# Fitting a minibinder to an N-acetyltransferase

How do you hold a protein surface where aromatic rings lie among charged side chains, mostly on loops? The rings favor burial, while the charges need water or a polar partner. That was the problem posed by this site on an N-acetyltransferase from Micromonosporaceae.

The target sequence: MHRHEEGFELDSDLSRLDLDLVERWLAVESYWAFGRPRAQIERSLANSTVYGLYNDLGFQVGLFRVVTDRATFAWLCDVFIAHDYRGRGLAQWALAQIREDLYELGVYRIILVTQDAHGVYAKAGFTPLTEPEKMMILTTPRIRPPA

The starting binder, 94 residues long: SEEDEYYRRAAELAGISEEELRRMFSPFNNRDMEGAIKVLREIARRIGLSEEQFREIARDFWAAYGDRELSPKEFIALMLKLIVELGEEVRRAR

Every structure and binding effect here was computed, and none was measured.

At the start, binder helices 3, 4 and 5 gathered around target Phe34, with salt bridges to target Arg86 and Arg142 on the flanks. In each round, a script made changes to the binder's parent sequence, meaning the best design up to that point.

## Round 1: tryptophan in place of Ile37, leucine in place of Lys38 and Ala58, threonine in place of Pro72

We began on helix 3, where Ile37 lay against target Ser30, Tyr31 and Phe34, and Lys38 grazed target His83. Ala58 on helix 4 also met target Phe34, and Pro72 on helix 5 met target Gln115.

In silico, affinity declined steeply relative to the parent sequence. The variant could not be placed reliably on the target. Enlarging two neighbors of the same ring may have crowded it.

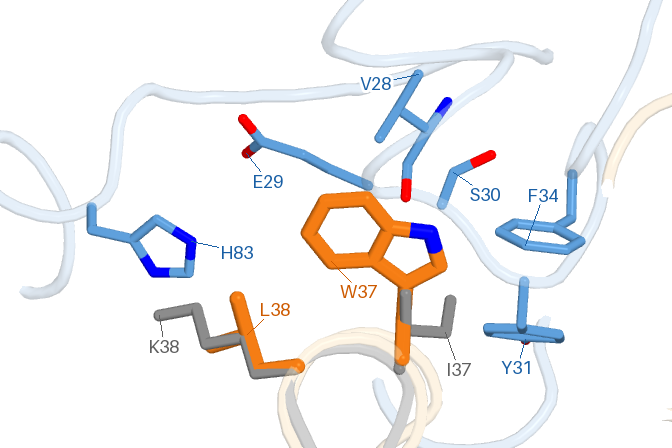
Tryptophan in place of Ile37 and leucine in place of Lys38, laid onto the earlier pose near target Tyr31, Phe34 and His83, with old side chains gray, new ones orange and target residues blue. In every panel, a dashed line is a polar contact in that particular model; the text goes by what most predictions agree on, which may be fewer bonds.

## Round 2: serine in place of Glu34, phenylalanine in place of Ile37, glutamine in place of Ala58, histidine in place of Arg59

Binder Glu34, on helix 3, rested on target Phe80, hydrogen-bonded to target His83 and paired with target Arg86. Ile37 and Ala58 flanked target Phe34, while Arg59 brushed target Gly35.

Engineered into the parent sequence, these changes were predicted to loosen binding greatly. No dependable complex emerged. Serine may have been too short for its polar partners, or the larger residues too bulky for the ring.

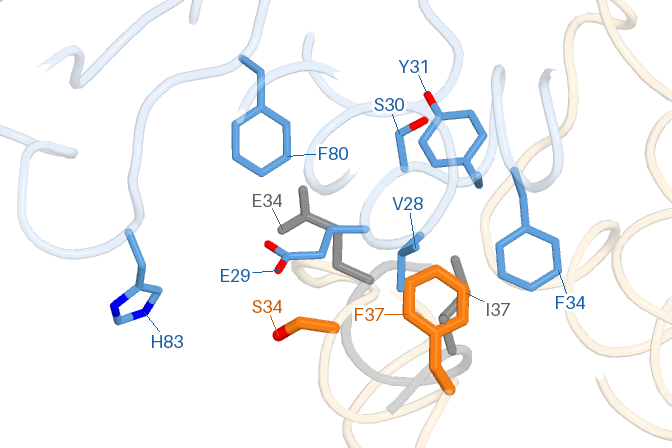
Phenylalanine in place of Ile37 and serine in place of Glu34, near target Tyr31, Phe34 and Phe80.

## Round 3: aspartate in place of Gln53

This change added a negative charge on helix 4, where Gln53 had no lasting contact with the target.

The predicted affinity conferred by aspartate roughly equaled that of the parent sequence, which stayed in place. Aspartate made no contact either, presumably explaining the indifference.

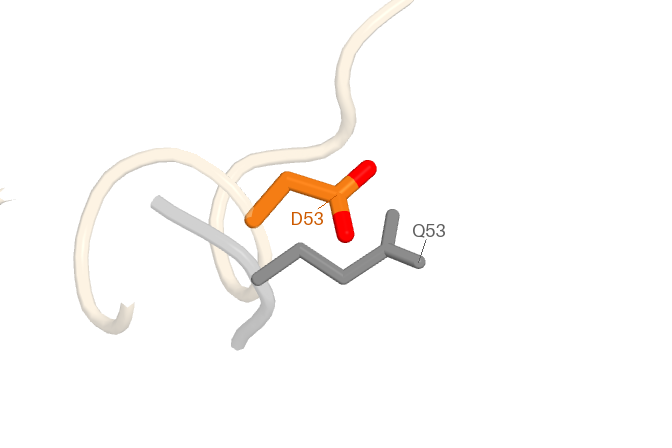
Aspartate in place of Gln53, with no target residue close enough to draw.

## Round 4: phenylalanine in place of Glu34, alanine in place of Ile37, aspartate in place of Lys38, glutamate in place of Asp60

Three changes fell on helix 3, where Glu34 paired with target Arg86, Ile37 covered target Tyr31 and Phe34, and Lys38 skimmed target His83. Asp60 stood clear of the target.

With these changes, modelled affinity fell sharply, and the binding geometry was uncertain. Helix 3 had probably given up both polar bonding and nonpolar cover.

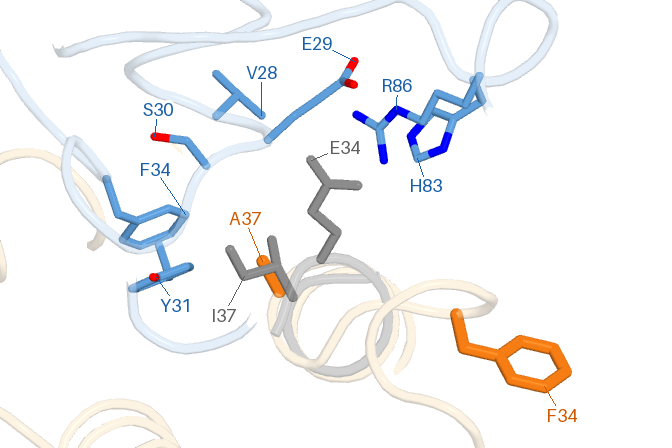
Phenylalanine in place of Glu34 and alanine in place of Ile37, laid onto the earlier pose near target Tyr31, Phe34 and Arg86.

## Round 5: asparagine in place of Lys38, leucine in place of Ala58, glutamine in place of Ala63, tyrosine in place of Gly66

Ala58 sat against target Phe34. The others made only glancing contact, Lys38 with target His83, and Ala63 and the loop residue Gly66 with target Arg142.

Against the target, this variant was predicted to perform far worse than the parent sequence, with no trustworthy placement. Leucine at 58 again suggested crowding, although losing a flexible glycine could also have mattered.

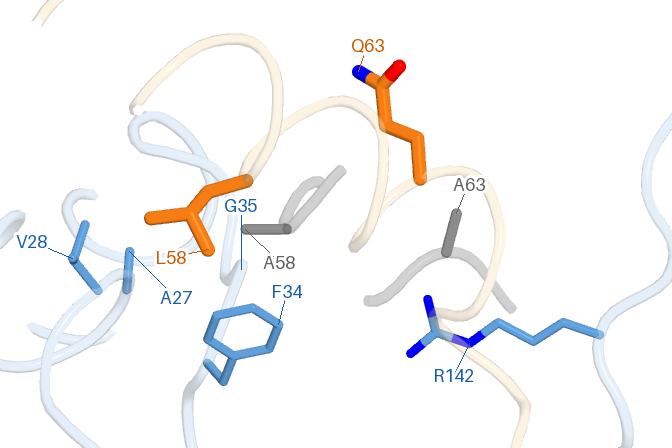
Leucine in place of Ala58 and glutamine in place of Ala63, near target Phe34 and Arg142.

## Round 6: glutamine in place of Glu34, phenylalanine in place of Ile37, serine in place of Ala58, glutamate in place of Asp67

Here both salt bridges were involved, from Glu34 to target Arg86 and from the loop residue Asp67 to target Arg142. Ile37 and Ala58 bordered target Phe34.

The computed verdict was strongly detrimental, and the complex was poorly defined. Serine is small, so if position 58 contributed, it may need a nonpolar side chain as well as a compact one.

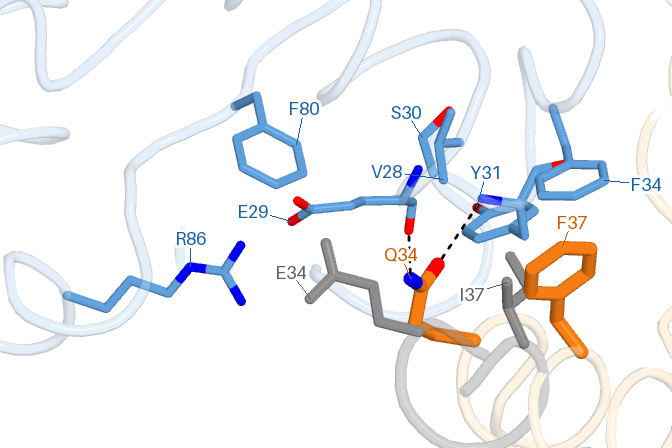
Glutamine in place of Glu34 and phenylalanine in place of Ile37, near target Tyr31, Phe34 and Arg86.

## Round 7: alanine in place of Arg55, leucine in place of Phe61, histidine in place of Pro72, tyrosine in place of Phe75

Phe61 on helix 4 and Phe75 on helix 5 both pressed against target Phe34. Pro72 met target Gln115, and Arg55 just reached target Val28.

In silico, affinity dropped far below that of the parent sequence, leaving no credible bound structure. Removing one ring and adding a hydroxyl to another plausibly disturbed the aromatic cluster.

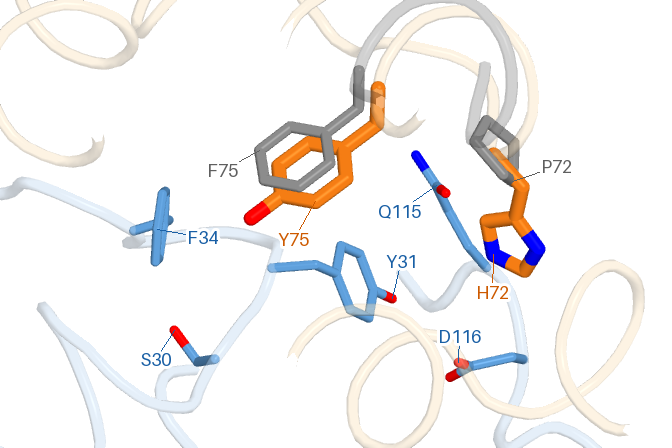
Tyrosine in place of Phe75 and histidine in place of Pro72, near target Phe34 and Gln115.

## Round 8: tryptophan in place of Asn30, threonine in place of Ser50, asparagine in place of Trp62, leucine in place of Arg68

Trp62 on helix 4 spread across target Ala33, Gly35, Arg36, Pro37 and Gln40. It hydrogen-bonded to that glutamine and, through backbone, to target Arg142. The other three sat in loops, free of the target.

These changes were predicted to tighten binding, and all were carried forward. Asn62 hydrogen-bonded to the backbone of target Phe34, Trp30 settled on target Tyr31, and binder Arg41 and Arg55 packed against target Val28. A small amide suits exposed backbone, and tryptophan suits a tyrosine ring, so either could have helped.

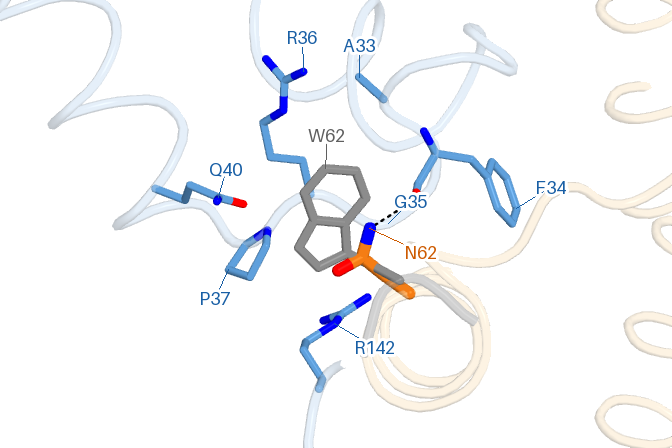
Asparagine in place of Trp62, beside target Phe34, Gly35 and Arg142.

## Round 9: glutamine in place of Gly35, alanine in place of Ile57, tyrosine in place of Ala64, glutamate in place of Lys73

Of these helical residues, only Ala64 engaged the target, through a backbone hydrogen bond to its Arg144.

The predicted affinity exceeded that of the parent sequence, and this variant took over. Tyr64 kept the bond and lay along target Ile143, Arg144 and Pro145, while binder Tyr65 also reached that arginine. The added packing may have helped, but so might replacing a glycine within a helix.

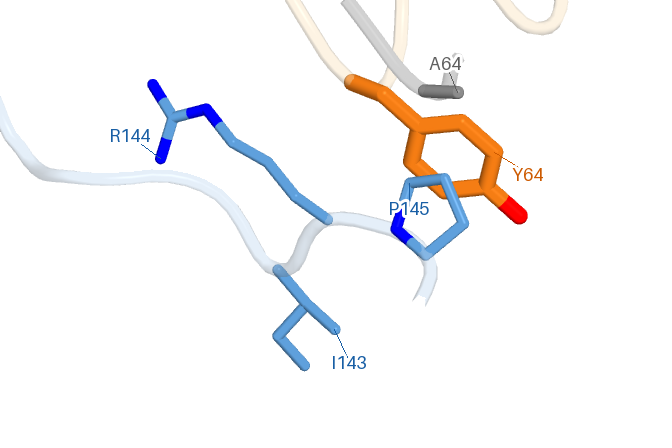
Tyrosine in place of Ala64, beside target Ile143, Arg144 and Pro145.

## Round 10: glutamine in place of Glu34

Now glutamine came alone, removing the charge from a residue that rested on target Phe80 and paired with target Arg86.

With this change, modelled affinity stayed about where it was, and the parent sequence kept its glutamate. Gln34 hydrogen-bonded to target His83 and Arg86, apparently compensating for the salt bridge. This change was therefore unlikely to explain round 6 by itself.

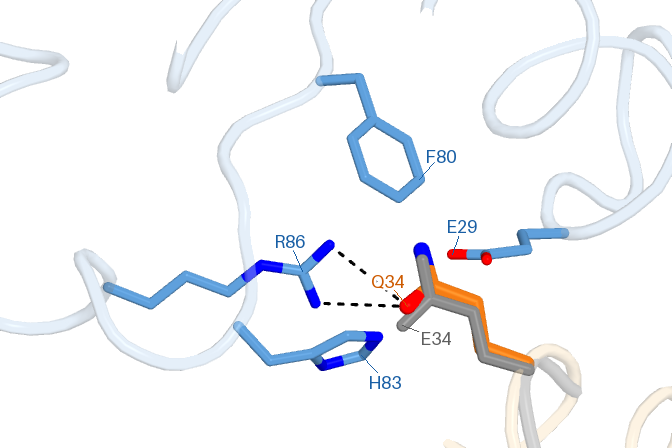
Glutamine in place of Glu34, near target Phe80, His83 and Arg86.

## Round 11: leucine in place of Phe25, asparagine in place of Trp30, glutamine in place of Glu34, tryptophan in place of Asn62

Trp30 lay on target Tyr31 and Gln115, Asn62 held the backbone of target Phe34, and Glu34 paired with target Arg86. Phe25, on helix 2, made no target contact.

This variant was predicted to perform much worse than the parent sequence. Asn30 lost touch with the target, and Gln34 only grazed it. Trp62 recovered its broad footprint without the bond to target Phe34. That supported the value of Trp30 and Asn62 without separating them, and showed that a broad footprint was no guarantee.

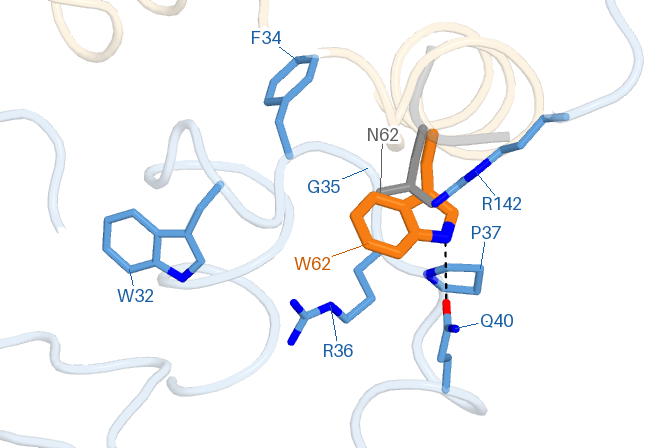
Tryptophan in place of Asn62, near target Phe34, Gly35, Pro37 and Gln40.

## Round 12: threonine in place of Asn62, phenylalanine in place of Tyr64, glutamine in place of Asp67, tryptophan in place of Leu68

Around the end of helix 4, Asn62 bonded to target Phe34, Tyr64 and Leu68 leaned on target Arg144, and Asp67 now formed a salt bridge with that arginine.

The computed verdict was heavily detrimental, with no reliable binding mode. Threonine may have lacked asparagine's reach, and glutamine could not supply aspartate's charge.

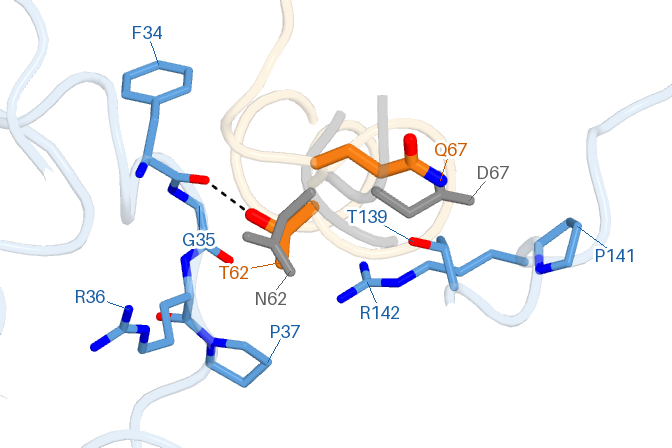
Threonine in place of Asn62 and glutamine in place of Asp67, near target Phe34, Gly35 and Arg142.

## Round 13: methionine in place of Glu3

This change removed a charge from helix 1, where Glu3 had no persistent target contact.

In silico, affinity improved over the parent sequence, and methionine was retained. It made no contact either, so the interface offered no explanation.

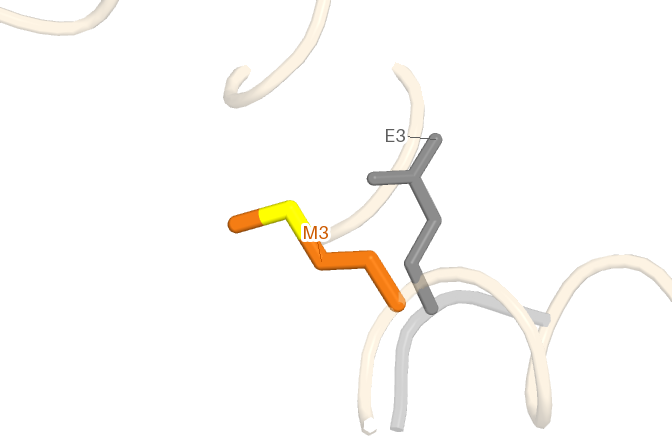
Methionine in place of Glu3, with no target residue within drawing range.

## Round 14: leucine in place of Ile37, tryptophan in place of Tyr64, isoleucine in place of Tyr65, phenylalanine in place of Leu68

Ile37 covered target Tyr31 and Phe34. Tyr64 rested on target Pro145, which Tyr65 brushed, and Leu68 met target Arg144.

Together, these changes were predicted to loosen binding substantially. Leu37 extended to target Glu29 and Ser30, and Phe68 met target Trp32. However, binder Trp30 lost target Tyr31 and Gln115, and binder Arg41 lost target Val28, suggesting a costly shift in how the binder sat.

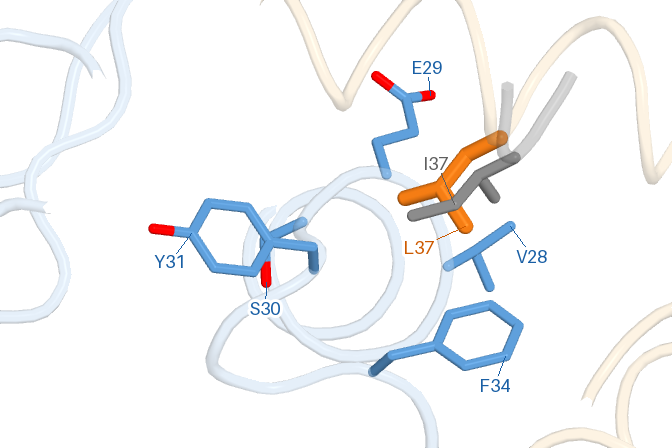
Leucine in place of Ile37, near target Glu29, Ser30, Tyr31 and Phe34.

## Round 15: arginine in place of Met24, alanine in place of Ser26, glutamine in place of Arg31, serine in place of Met79

Met79 on helix 5 packed against target Phe34, and the loop residue Arg31 skimmed target Asp116. Met24 and Ser26 were out of contact.

The predicted affinity surpassed that of the parent sequence, and all four changes were kept. Ser79 hardly reached the ring, but Gln31 settled against target Asp116. Binder Ile37 gained target Glu29 and Ser30, and binder Phe54 gained target Val28, although Leu68 left target Arg144. A smaller residue at 79 may have allowed closer seating.

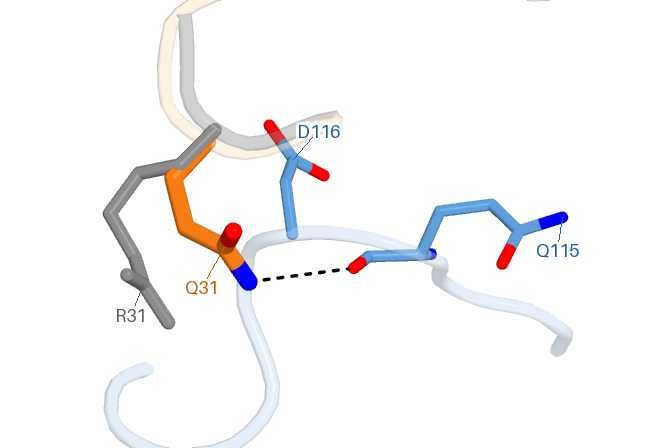
Glutamine in place of Arg31, beside target Gln115 and Asp116.

## Round 16: isoleucine in place of Phe61

This single change put a branched aliphatic side chain where a ring on helix 4 had met target Phe34.

With isoleucine, modelled affinity fell steeply. Ile61 still touched the ring, but binder Phe54 lost target Val28 and binder Phe75 lost target Tyr31. Phenylalanine probably organized the surrounding packing, which would also fit the result with leucine in round 7.

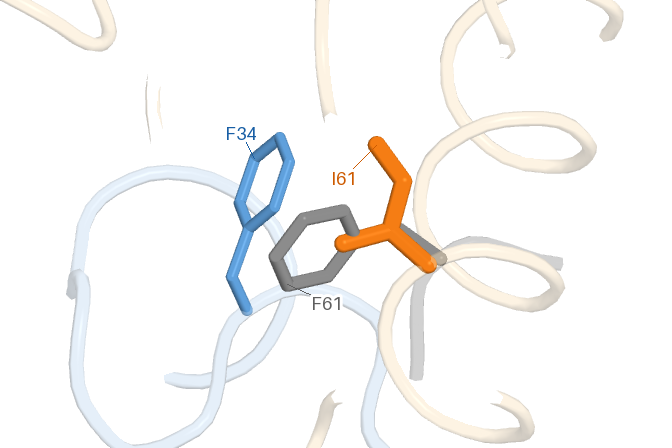
Isoleucine in place of Phe61, beside target Phe34.

## Round 17: isoleucine in place of Met33, tyrosine in place of Phe54, leucine in place of Phe75, glutamine in place of Ser79

Met33 and Phe75 lay against target Tyr31. Phe54 and Phe75 packed on target Phe34, which Ser79 grazed, and Phe54 also met target Val28.

This variant was predicted to perform worse than the parent sequence. Ile33 kept its contact and Gln79 reached target Phe34, but Tyr54 lost target Val28 and Leu75 withdrew almost entirely. Weakened aromatic packing was a likely contributor.

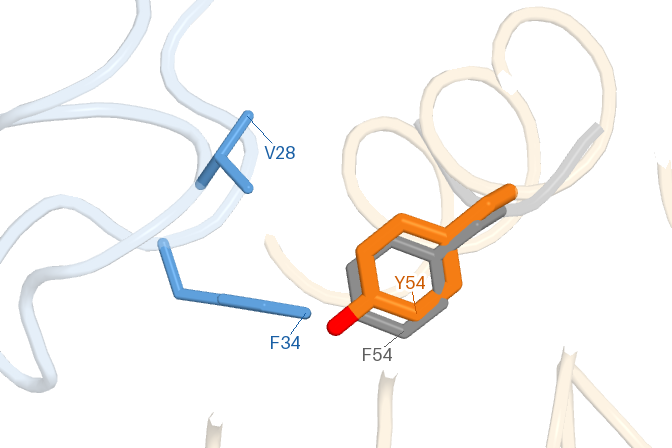
Tyrosine in place of Phe54, near target Val28 and Phe34.

## The resulting design

The best design came from round 15 and carried the changes from rounds 8, 9 and 13 as well. It was predicted to bind far better than the start, with a confidently modelled interface.

Its sequence: SEMDEYYRRAAELAGISEEELRRRFAPFNWQDMEQAIKVLREIARRIGLTEEQFREAARDFNAYYGDLELSPEEFIALSLKLIVELGEEVRRAR

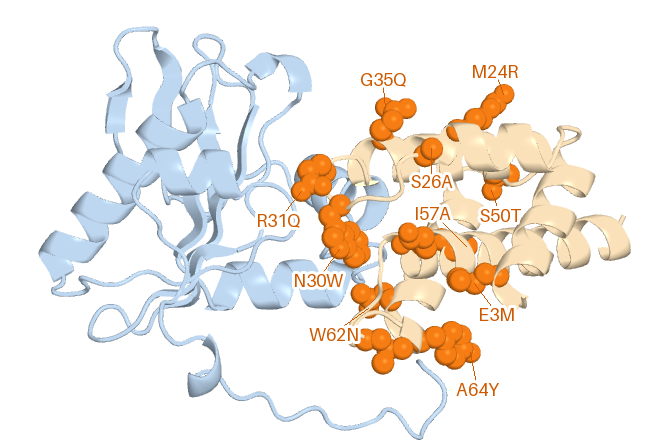
The final complex, with the target pale blue, the binder pale orange and side chains that differ from the start as orange spheres.

## What this target wants

The predictions favored a close, nonpolar enclosure for target Phe34, built from binder Ile37, Phe54, Ala58, Phe61 and Phe75. The evidence was firmest for a ring at 61. Every variant that altered Ile37, Ala58 or Phe75 fared worse, though always with other changes present.

Beside that enclosure, the favored design covered target Tyr31 with binder Trp30, Met33, Ile37 and Phe75, and target Val28 with binder Arg41, Phe54 and Arg55. At the edges, it offered small polar side chains: Asn62 for the backbone of target Phe34, and Asp67 for target Arg142. Binder position 34 accepted glutamate or glutamine opposite target Arg86, with the glutamate also sitting near the like charge of target Glu29.

The predictions argued against crowding the central ring, trading its aromatic neighbors for aliphatic ones, or choosing a side chain merely because it touched more of the target.